# Designing a minibinder against TonB

The surface this binder covers on TonB from Alteromonadales combines an exposed strand edge, a tyrosine-bearing loop and a neighbouring helix. The starting design, a 70-residue minibinder, pairs its first strand with that edge and rests its first helix and second strand alongside.

Target sequence: MRRILFLTSALALSACNSTSVVQDSGIQPIDFVGDKNALEKMWIVSKNDYPIYPTDAARRGISGCVDFSFVIDSEGKAQNIQVIKAIPDSTFISSATKSLKKFRWQPTKSNDERQPAITTLQLDFSTTPVMKVAECIAGDA

Starting binder: QPELSEEELEALNERFQAIVERNEENAEEAAAQIERLLEGYPGVEIAYMRSFDRGEWLPVPYNRPPEEQQ

Predicted complex (target, then binder):
């Protein structure tokens, strides 16, 4: 923070005021994949949103999950969303992606700088309050 | 009677999540409020979603399959 960022952050005129999309690219995201406790020291979920359970999947009793990799940007929004696991097939991808795009994070007191973060999030879909699909039971470490 | 449209299910889901959110420490009360809400939606049933492996299962609405609507 002390050296290079002050010298190279030149260019987003009105963005100094808060809508600094380009400003985020001056700060490299920190990789928190596999370290949810470290992520929670910097960002906490402030809004969840769950889209509609896909009607065809519900009718057929199909459960599953979608796991994403993405960046929490300085505004607390998910960017660069990548599907890293989808079970079964693409059944839940659209609904899960719509939900993830509506998630919001707030920085903690330890993160006044709104440091961008790389992380993962798995969304589970089940017709019962128990996940029985083996590929979706992978532990959250 | 007729299935809820996708837009109607989204609106109902927002009400589900509002009930869950205001009853974060009382799952029995959240369930009771959702059951009361569903009295107006006889063709709608509950499925479950969660956002993290450590998160609680959250109820979400879906249209009952035709064979199970009676």
């Amino acid at each position: 923070m002390r050296r290079i960022l002050f010298l190279t952050s030149a260019l987003a005129l009105s963005a100094c005021n808060s809508t600094s999309v380009v400003q985020d690219s001056g700060i490299q995201p920190i990789d928190f994949v596999g370290d949810k406790n470290a992520l929670e020291k910097m960002w906490i979920v402030s809004k969840n949103d769950y889209p509609i359970y896909p009607t065809d999947a519900a009718r057929r009793g199909i459960s599953g999950c979608v796991d994403f990799s993405f960046v929490i940007d300085s505004e607390g929004k998910a960017q660069n969303i990548q599907v890293i696991k989808a079970i079964p097939d693409s059944t839940f991808i659209s609904s899960a992606t719509k939900s993830l795009k509506k998630f919001r994070w707030q920085p903690t007191k330890s993160n006044d700088e709104r440091q961008p973060a790389i992380t993962t999030l798995q969304l589970d879909f089940s017709t019962t309050p128990v996940m029985k699909v083996a590929e979706c039971i992978a532990g959250d470490a | 009677q007729p299935e809820l449209s996708e837009e109607e299910l989204e609106a109902l889901n927002e009400r589900f999540q509002a009930i869950v959110e205001r009853n974060e420490e009382n799952a029995e009360e959240a369930a009771a409020q959702i059951e009361r809400l569903l009295e107006g939606y006889p063709g709608v049933e509950i499925a479950y979603m969660r956002s993290f492996d450590r998160g609680e299962w959250l109820p979400v609405p879906y249209n009952r399959p035709p064979e199970e609507q009676q």

All structures and binding effects here come from computation rather than measurement.

## The first strand and the loops

Is the interaction with the target likely to be reinforced by p.Tyr48Lys? No, it is likely undermined. Binder Tyr48 pairs its backbone with target Ser126 and lies against Thr127, Thr128 and Pro129. The lysine variant cannot be placed reliably, so a poorly tolerated positive charge is only a tentative explanation.

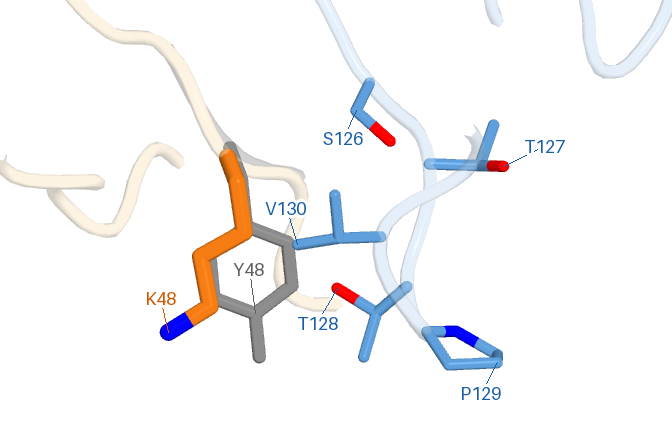
The p.Tyr48Lys replacement beside target Ser126 to Val130, with old side chains gray, new ones orange and target residues blue. Throughout, dashed lines are the polar contacts of just the one model drawn; the text counts only contacts that most of the models share.

Does a variant with p.Ser51Ile and p.Phe52Asp lose or gain affinity relative to the starting design? It gains predicted affinity, and both replacements are kept. Binder Ser51 offers a backbone hydrogen bond to target Tyr50, whereas isoleucine nestles among target Asn48, Tyr50, Phe103, Leu121 and Leu123. Binder Phe52 only grazes target Gln122, while Asp52 pairs backbones with it. Filling a hydrophobic patch and extending the strand pairing could each help.

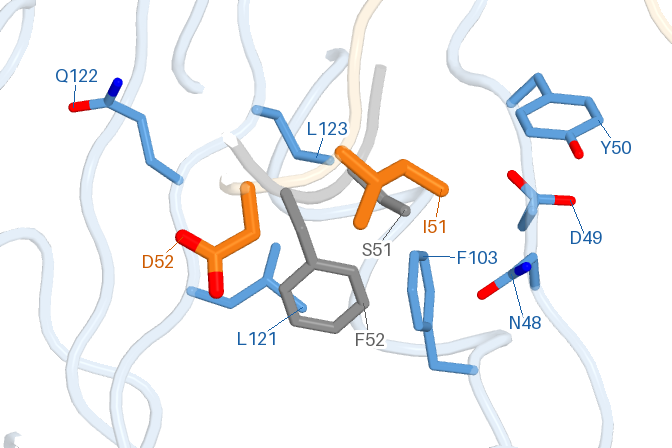
The p.Ser51Ile and p.Phe52Asp replacements with target Tyr50, Phe103 and Leu121 to Leu123.

Does p.Pro65Ala render the binder less effective? No, it is predicted to be far more effective, and this becomes the best design so far. Proline and alanine both touch target Arg59, so the contacts do not explain the gain. Removing proline's ring may let this binder loop settle more comfortably.

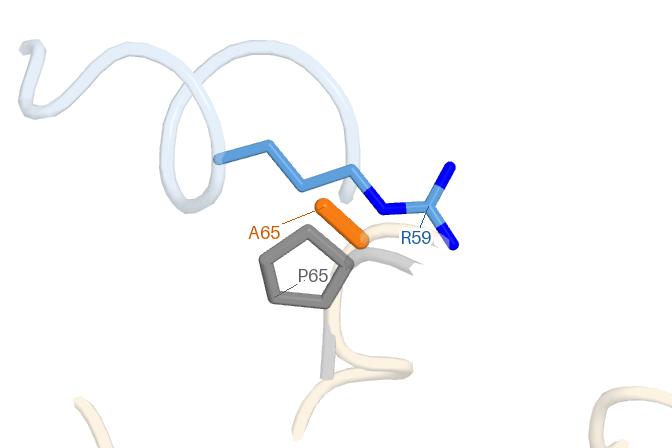
The p.Pro65Ala replacement beside target Arg59.

What happens to affinity when p.Leu58Val and p.Arg64Lys are introduced? Predicted affinity falls sharply. In the best design so far, binder Leu58, on the second strand, leans on target Tyr50, and the backbone of binder Arg64 hydrogen-bonds to target Arg59. The variant has no dependable binding arrangement, and neither replacement can be singled out here.

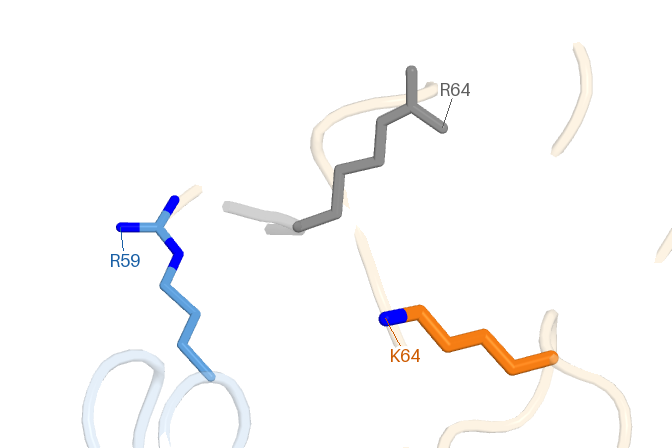
The p.Arg64Lys replacement near target Arg59, with the variant laid onto the earlier design's pose.

Does binding get worse or better with p.Ala47Gln and p.Ala65Pro? Much worse, most likely, and the variant's placement is uncertain. Binder Ala47 sits against target Tyr53, where glutamine may be too bulky. However, restoring proline beside target Arg59 undoes a large gain and could account for the loss alone.

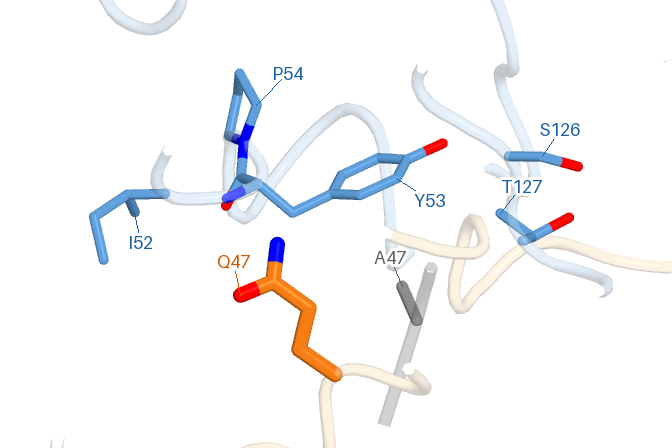
The p.Ala47Gln replacement near target Ile52, Tyr53 and Pro54, with the variant laid onto the earlier design's pose.

What are p.Met49Gln and p.Arg50Glu likely to do to binding? They likely diminish it greatly. Binder Met49 touches target Tyr50 and Pro51; glutamine contacts Pro51 and Phe125 and hydrogen-bonds to the Pro51 backbone. Binder Arg50 forms a salt bridge with target Asp124, while Glu50 puts a like charge beside it. That repulsion, or a polar group in a greasy spot, may outweigh new salt bridges to target Lys132.

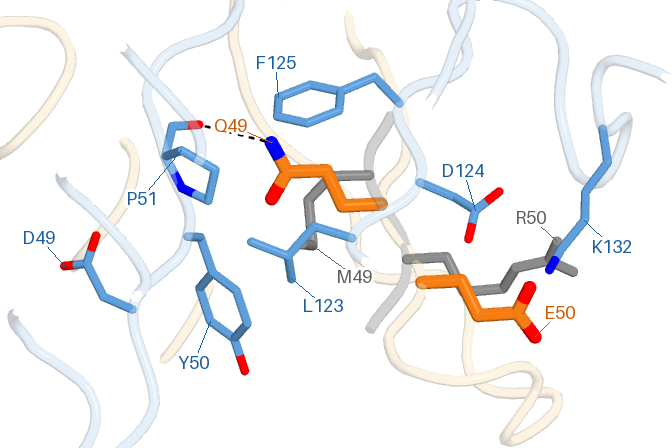
The p.Met49Gln and p.Arg50Glu replacements with target Pro51, Asp124, Phe125 and Lys132.

## Around the target's tyrosine loop

Is the interaction likely to be reinforced by p.Leu58Ile? No, it is likely undermined severely, and no convincing complex emerges. Isoleucine is as large and as hydrophobic as the leucine that meets target Tyr50, but branches closer to the backbone, as valine does. Shape therefore seems to matter here.

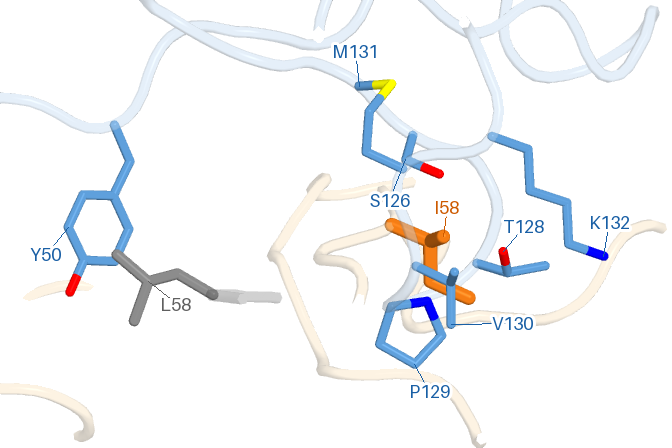
The p.Leu58Ile replacement near target Tyr50 and Pro129 to Met131, with the variant laid onto the earlier design's pose.

Does the variant with p.Gln17Glu and p.Tyr62Glu lose or gain affinity? It loses a great deal of predicted affinity. Glu17, in the binder's first helix, keeps glutamine's contacts with target Tyr50 but brings a negative charge near target Asp49. Glu62, on the second strand, still touches target Ala58 and adds Tyr53, but puts a charge where an aromatic ring was. Either could be costly.

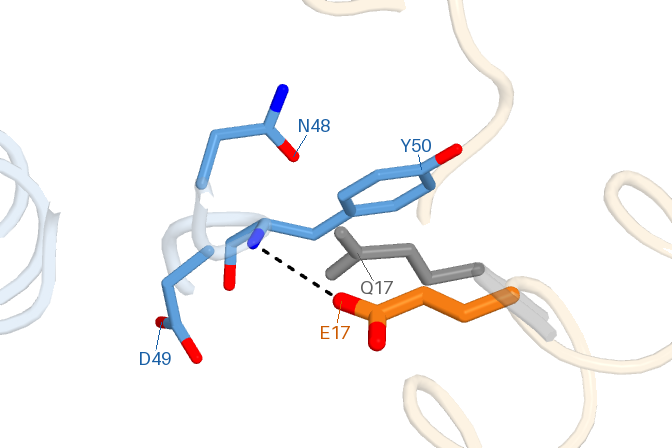
The p.Gln17Glu replacement beside target Asn48, Asp49 and Tyr50.

Does p.Leu58Arg render the binder less effective? Yes, far less effective according to the prediction, again without a trustworthy placement. A long, charged side chain is apparently no substitute against target Tyr50. Together, the variants at this position suggest a close fit for leucine, at the interface or within the binder's own fold.

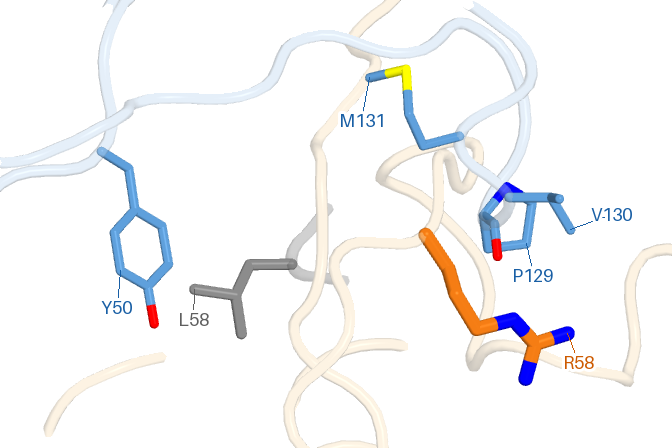
The p.Leu58Arg replacement near target Tyr50 and Pro129 to Met131, with the variant laid onto the earlier design's pose.

What happens to affinity when p.Glu10Arg and p.Ile51Val are introduced? Predicted affinity holds about steady, and neither is kept. Binder Glu10 touches target Ile52 and forms a salt bridge with Lys98; arginine loses both and approaches the like-charged target Lys102. Binder Val51 gives up target Asn48 but retains Phe103, Leu121 and Leu123. The hydrophobic contact may matter more than the salt bridge.

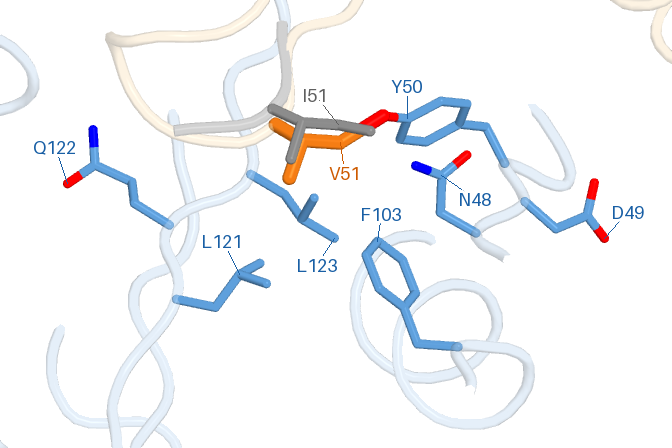
The p.Ile51Val replacement with target Asn48, Phe103, Leu121 and Leu123.

## Along the target's strand edge and helix

Does binding get worse or better with p.Met49Val and p.Asp53Gly? Better, most likely, and both join the best design so far. Binder Val49 rests on target Pro51 and Phe125, where methionine met Tyr50 and Pro51. Binder Asp53 has no lasting target contact, and glycine only brushes target Gln122 and Asp124. Valine suits a strand, while glycine may ease the turn and removes an acid near Asp124; their contributions cannot be separated.

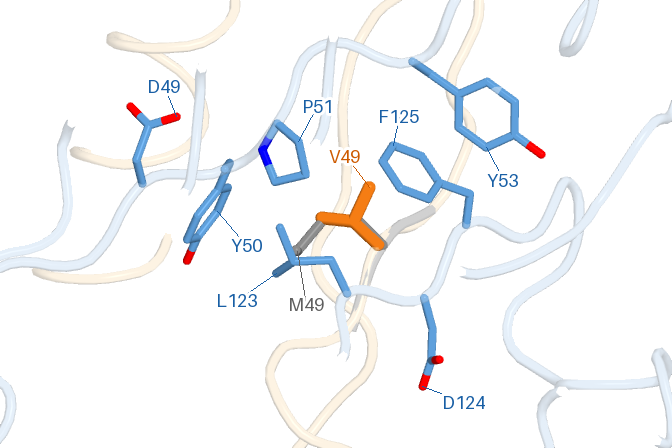
The p.Met49Val replacement with target Tyr50, Pro51 and Phe125.

What are p.Asp52Ser and p.Arg54Gln likely to do to binding? They likely diminish it. In the binder's loop, Asp52 forms a salt bridge with target Lys36, and Arg54 forms one with target Glu40. Both disappear, and binder Ile51 loses some packing. Serine's hydrogen bonds to target Gln122 and Asp124 apparently do not compensate.

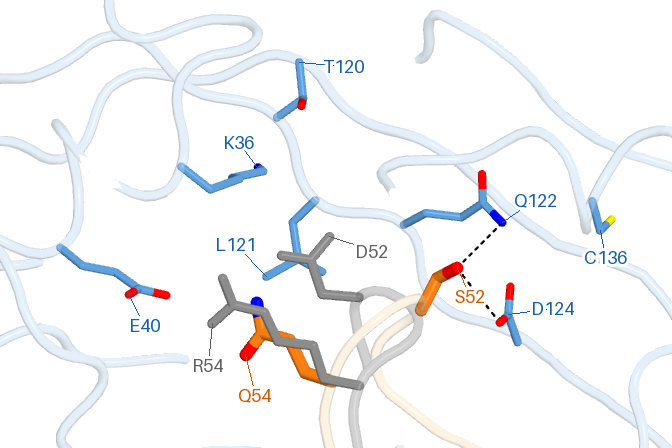
The p.Asp52Ser and p.Arg54Gln replacements with target Lys36, Glu40, Gln122 and Asp124.

Is the interaction likely to be reinforced by p.Asn63Ser? No, it is likely left much as it is, and asparagine stays. At the end of the binder's second strand, either residue hydrogen-bonds to target Arg59 through its backbone, which may explain why the side chain matters little.

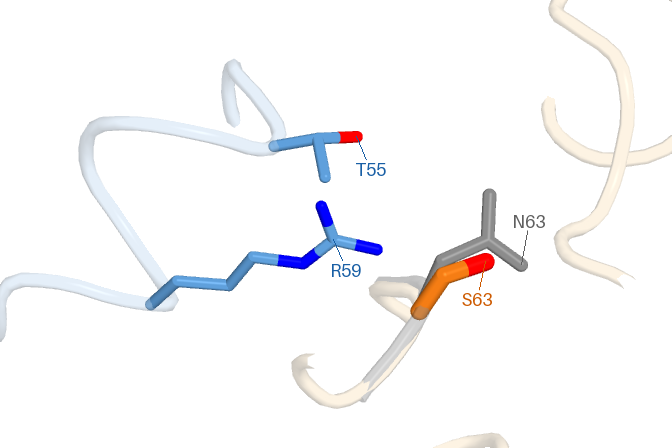
The p.Asn63Ser replacement near target Thr55 and Arg59.

Does the variant with p.Ile46Val and p.Tyr48Leu lose or gain affinity? Neither is predicted, so the pair is not kept. Binder position 46 hardly reaches the target with either residue. Leu48 preserves the backbone pairing with target Ser126 and touches Thr128. Binder Arg50 loses its salt bridge and binder Trp57 its hold on target Pro129, at no evident net cost.

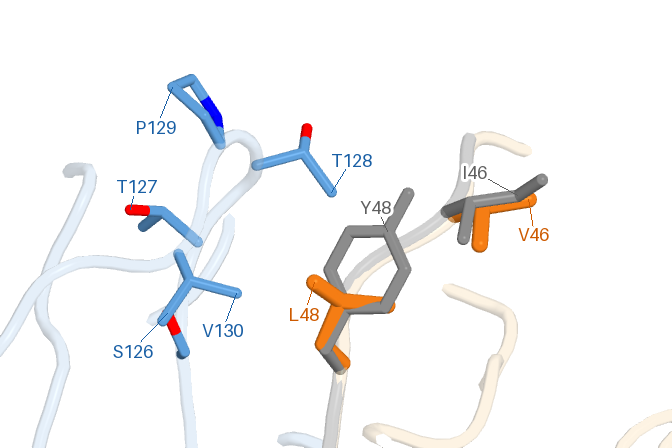
The p.Tyr48Leu and p.Ile46Val replacements beside target Ser126 to Val130.

Does p.Asn63Tyr render the binder less effective? No, it is predicted to be about equally effective, and is not adopted. Tyrosine only skims target Thr55 and Arg59, and binder residues 63 to 65 lose their hold on Arg59, while binder Leu9 gains contact with target Ile52. The individual Arg59 contacts appear dispensable.

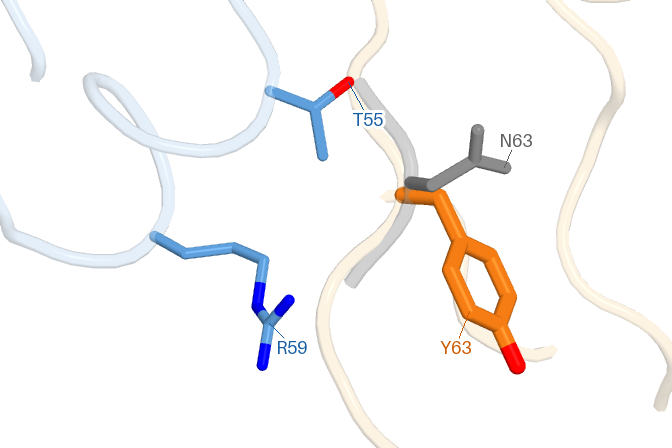
The p.Asn63Tyr replacement near target Thr55 and Arg59.

What happens to affinity when p.Tyr48Gln is introduced? Predicted affinity holds about steady, and tyrosine stays. Glutamine keeps the backbone pairing with target Ser126 and trades ring packing for a hydrogen bond to target Thr128. Binder Arg50 and Trp57 lose the same contacts as in the Leu48 variant. The ring seems optional, which points to charge as lysine's difficulty.

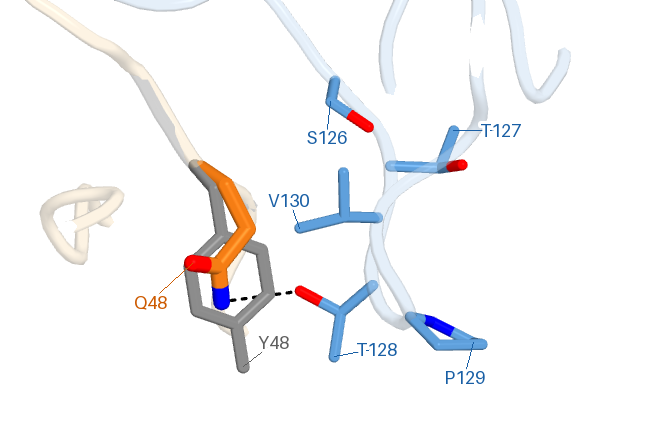
The p.Tyr48Gln replacement beside target Ser126 to Val130.

## The whole interface

The best design overall carries p.Met49Val, p.Ser51Ile, p.Phe52Asp, p.Asp53Gly and p.Pro65Ala. It is predicted to bind far better than the start, and its interface is modelled with confidence.

Final binder: QPELSEEELEALNERFQAIVERNEENAEEAAAQIERLLEGYPGVEIAYVRIDGRGEWLPVPYNRAPEEQQ

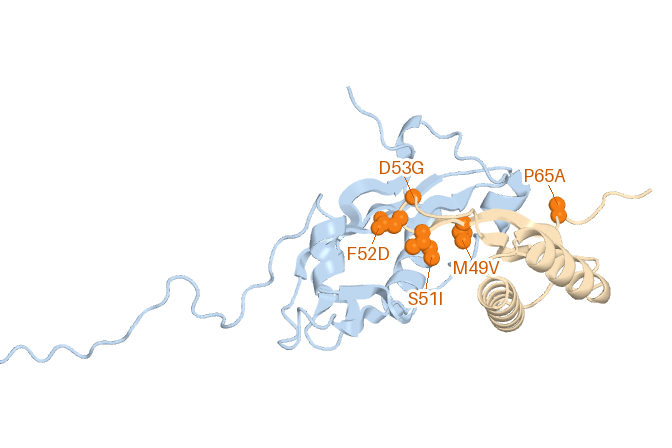
The final complex, with the target pale blue, the binder pale orange and side chains that differ from the start as orange spheres.

The predictions favor a binder whose residues 48, 50 and 52 pair backbones with target Ser126, Asp124 and Gln122. Between them belong hydrophobic side chains: valine at 49 against target Pro51 and Phe125, and isoleucine or valine at 51 against target Phe103 and Leu123. They favor Leu58 against target Tyr50, alanine over proline at 65, and, as a pair, Asp52 and Arg54 opposite target Lys36 and Glu40. Binder Trp57 covers the target's Pro129 to Met131 stretch, though it is never varied.

Binder position 63 is permissive, and 48 accepts the uncharged residues tried. The predictions argue against lysine at 48 and any tested departure from Leu58. Less certainly, since these come with other replacements, they disfavor glutamine at 47 or 49, glutamate at 62, and acids at 17 or 50 facing target Asp49 or Asp124.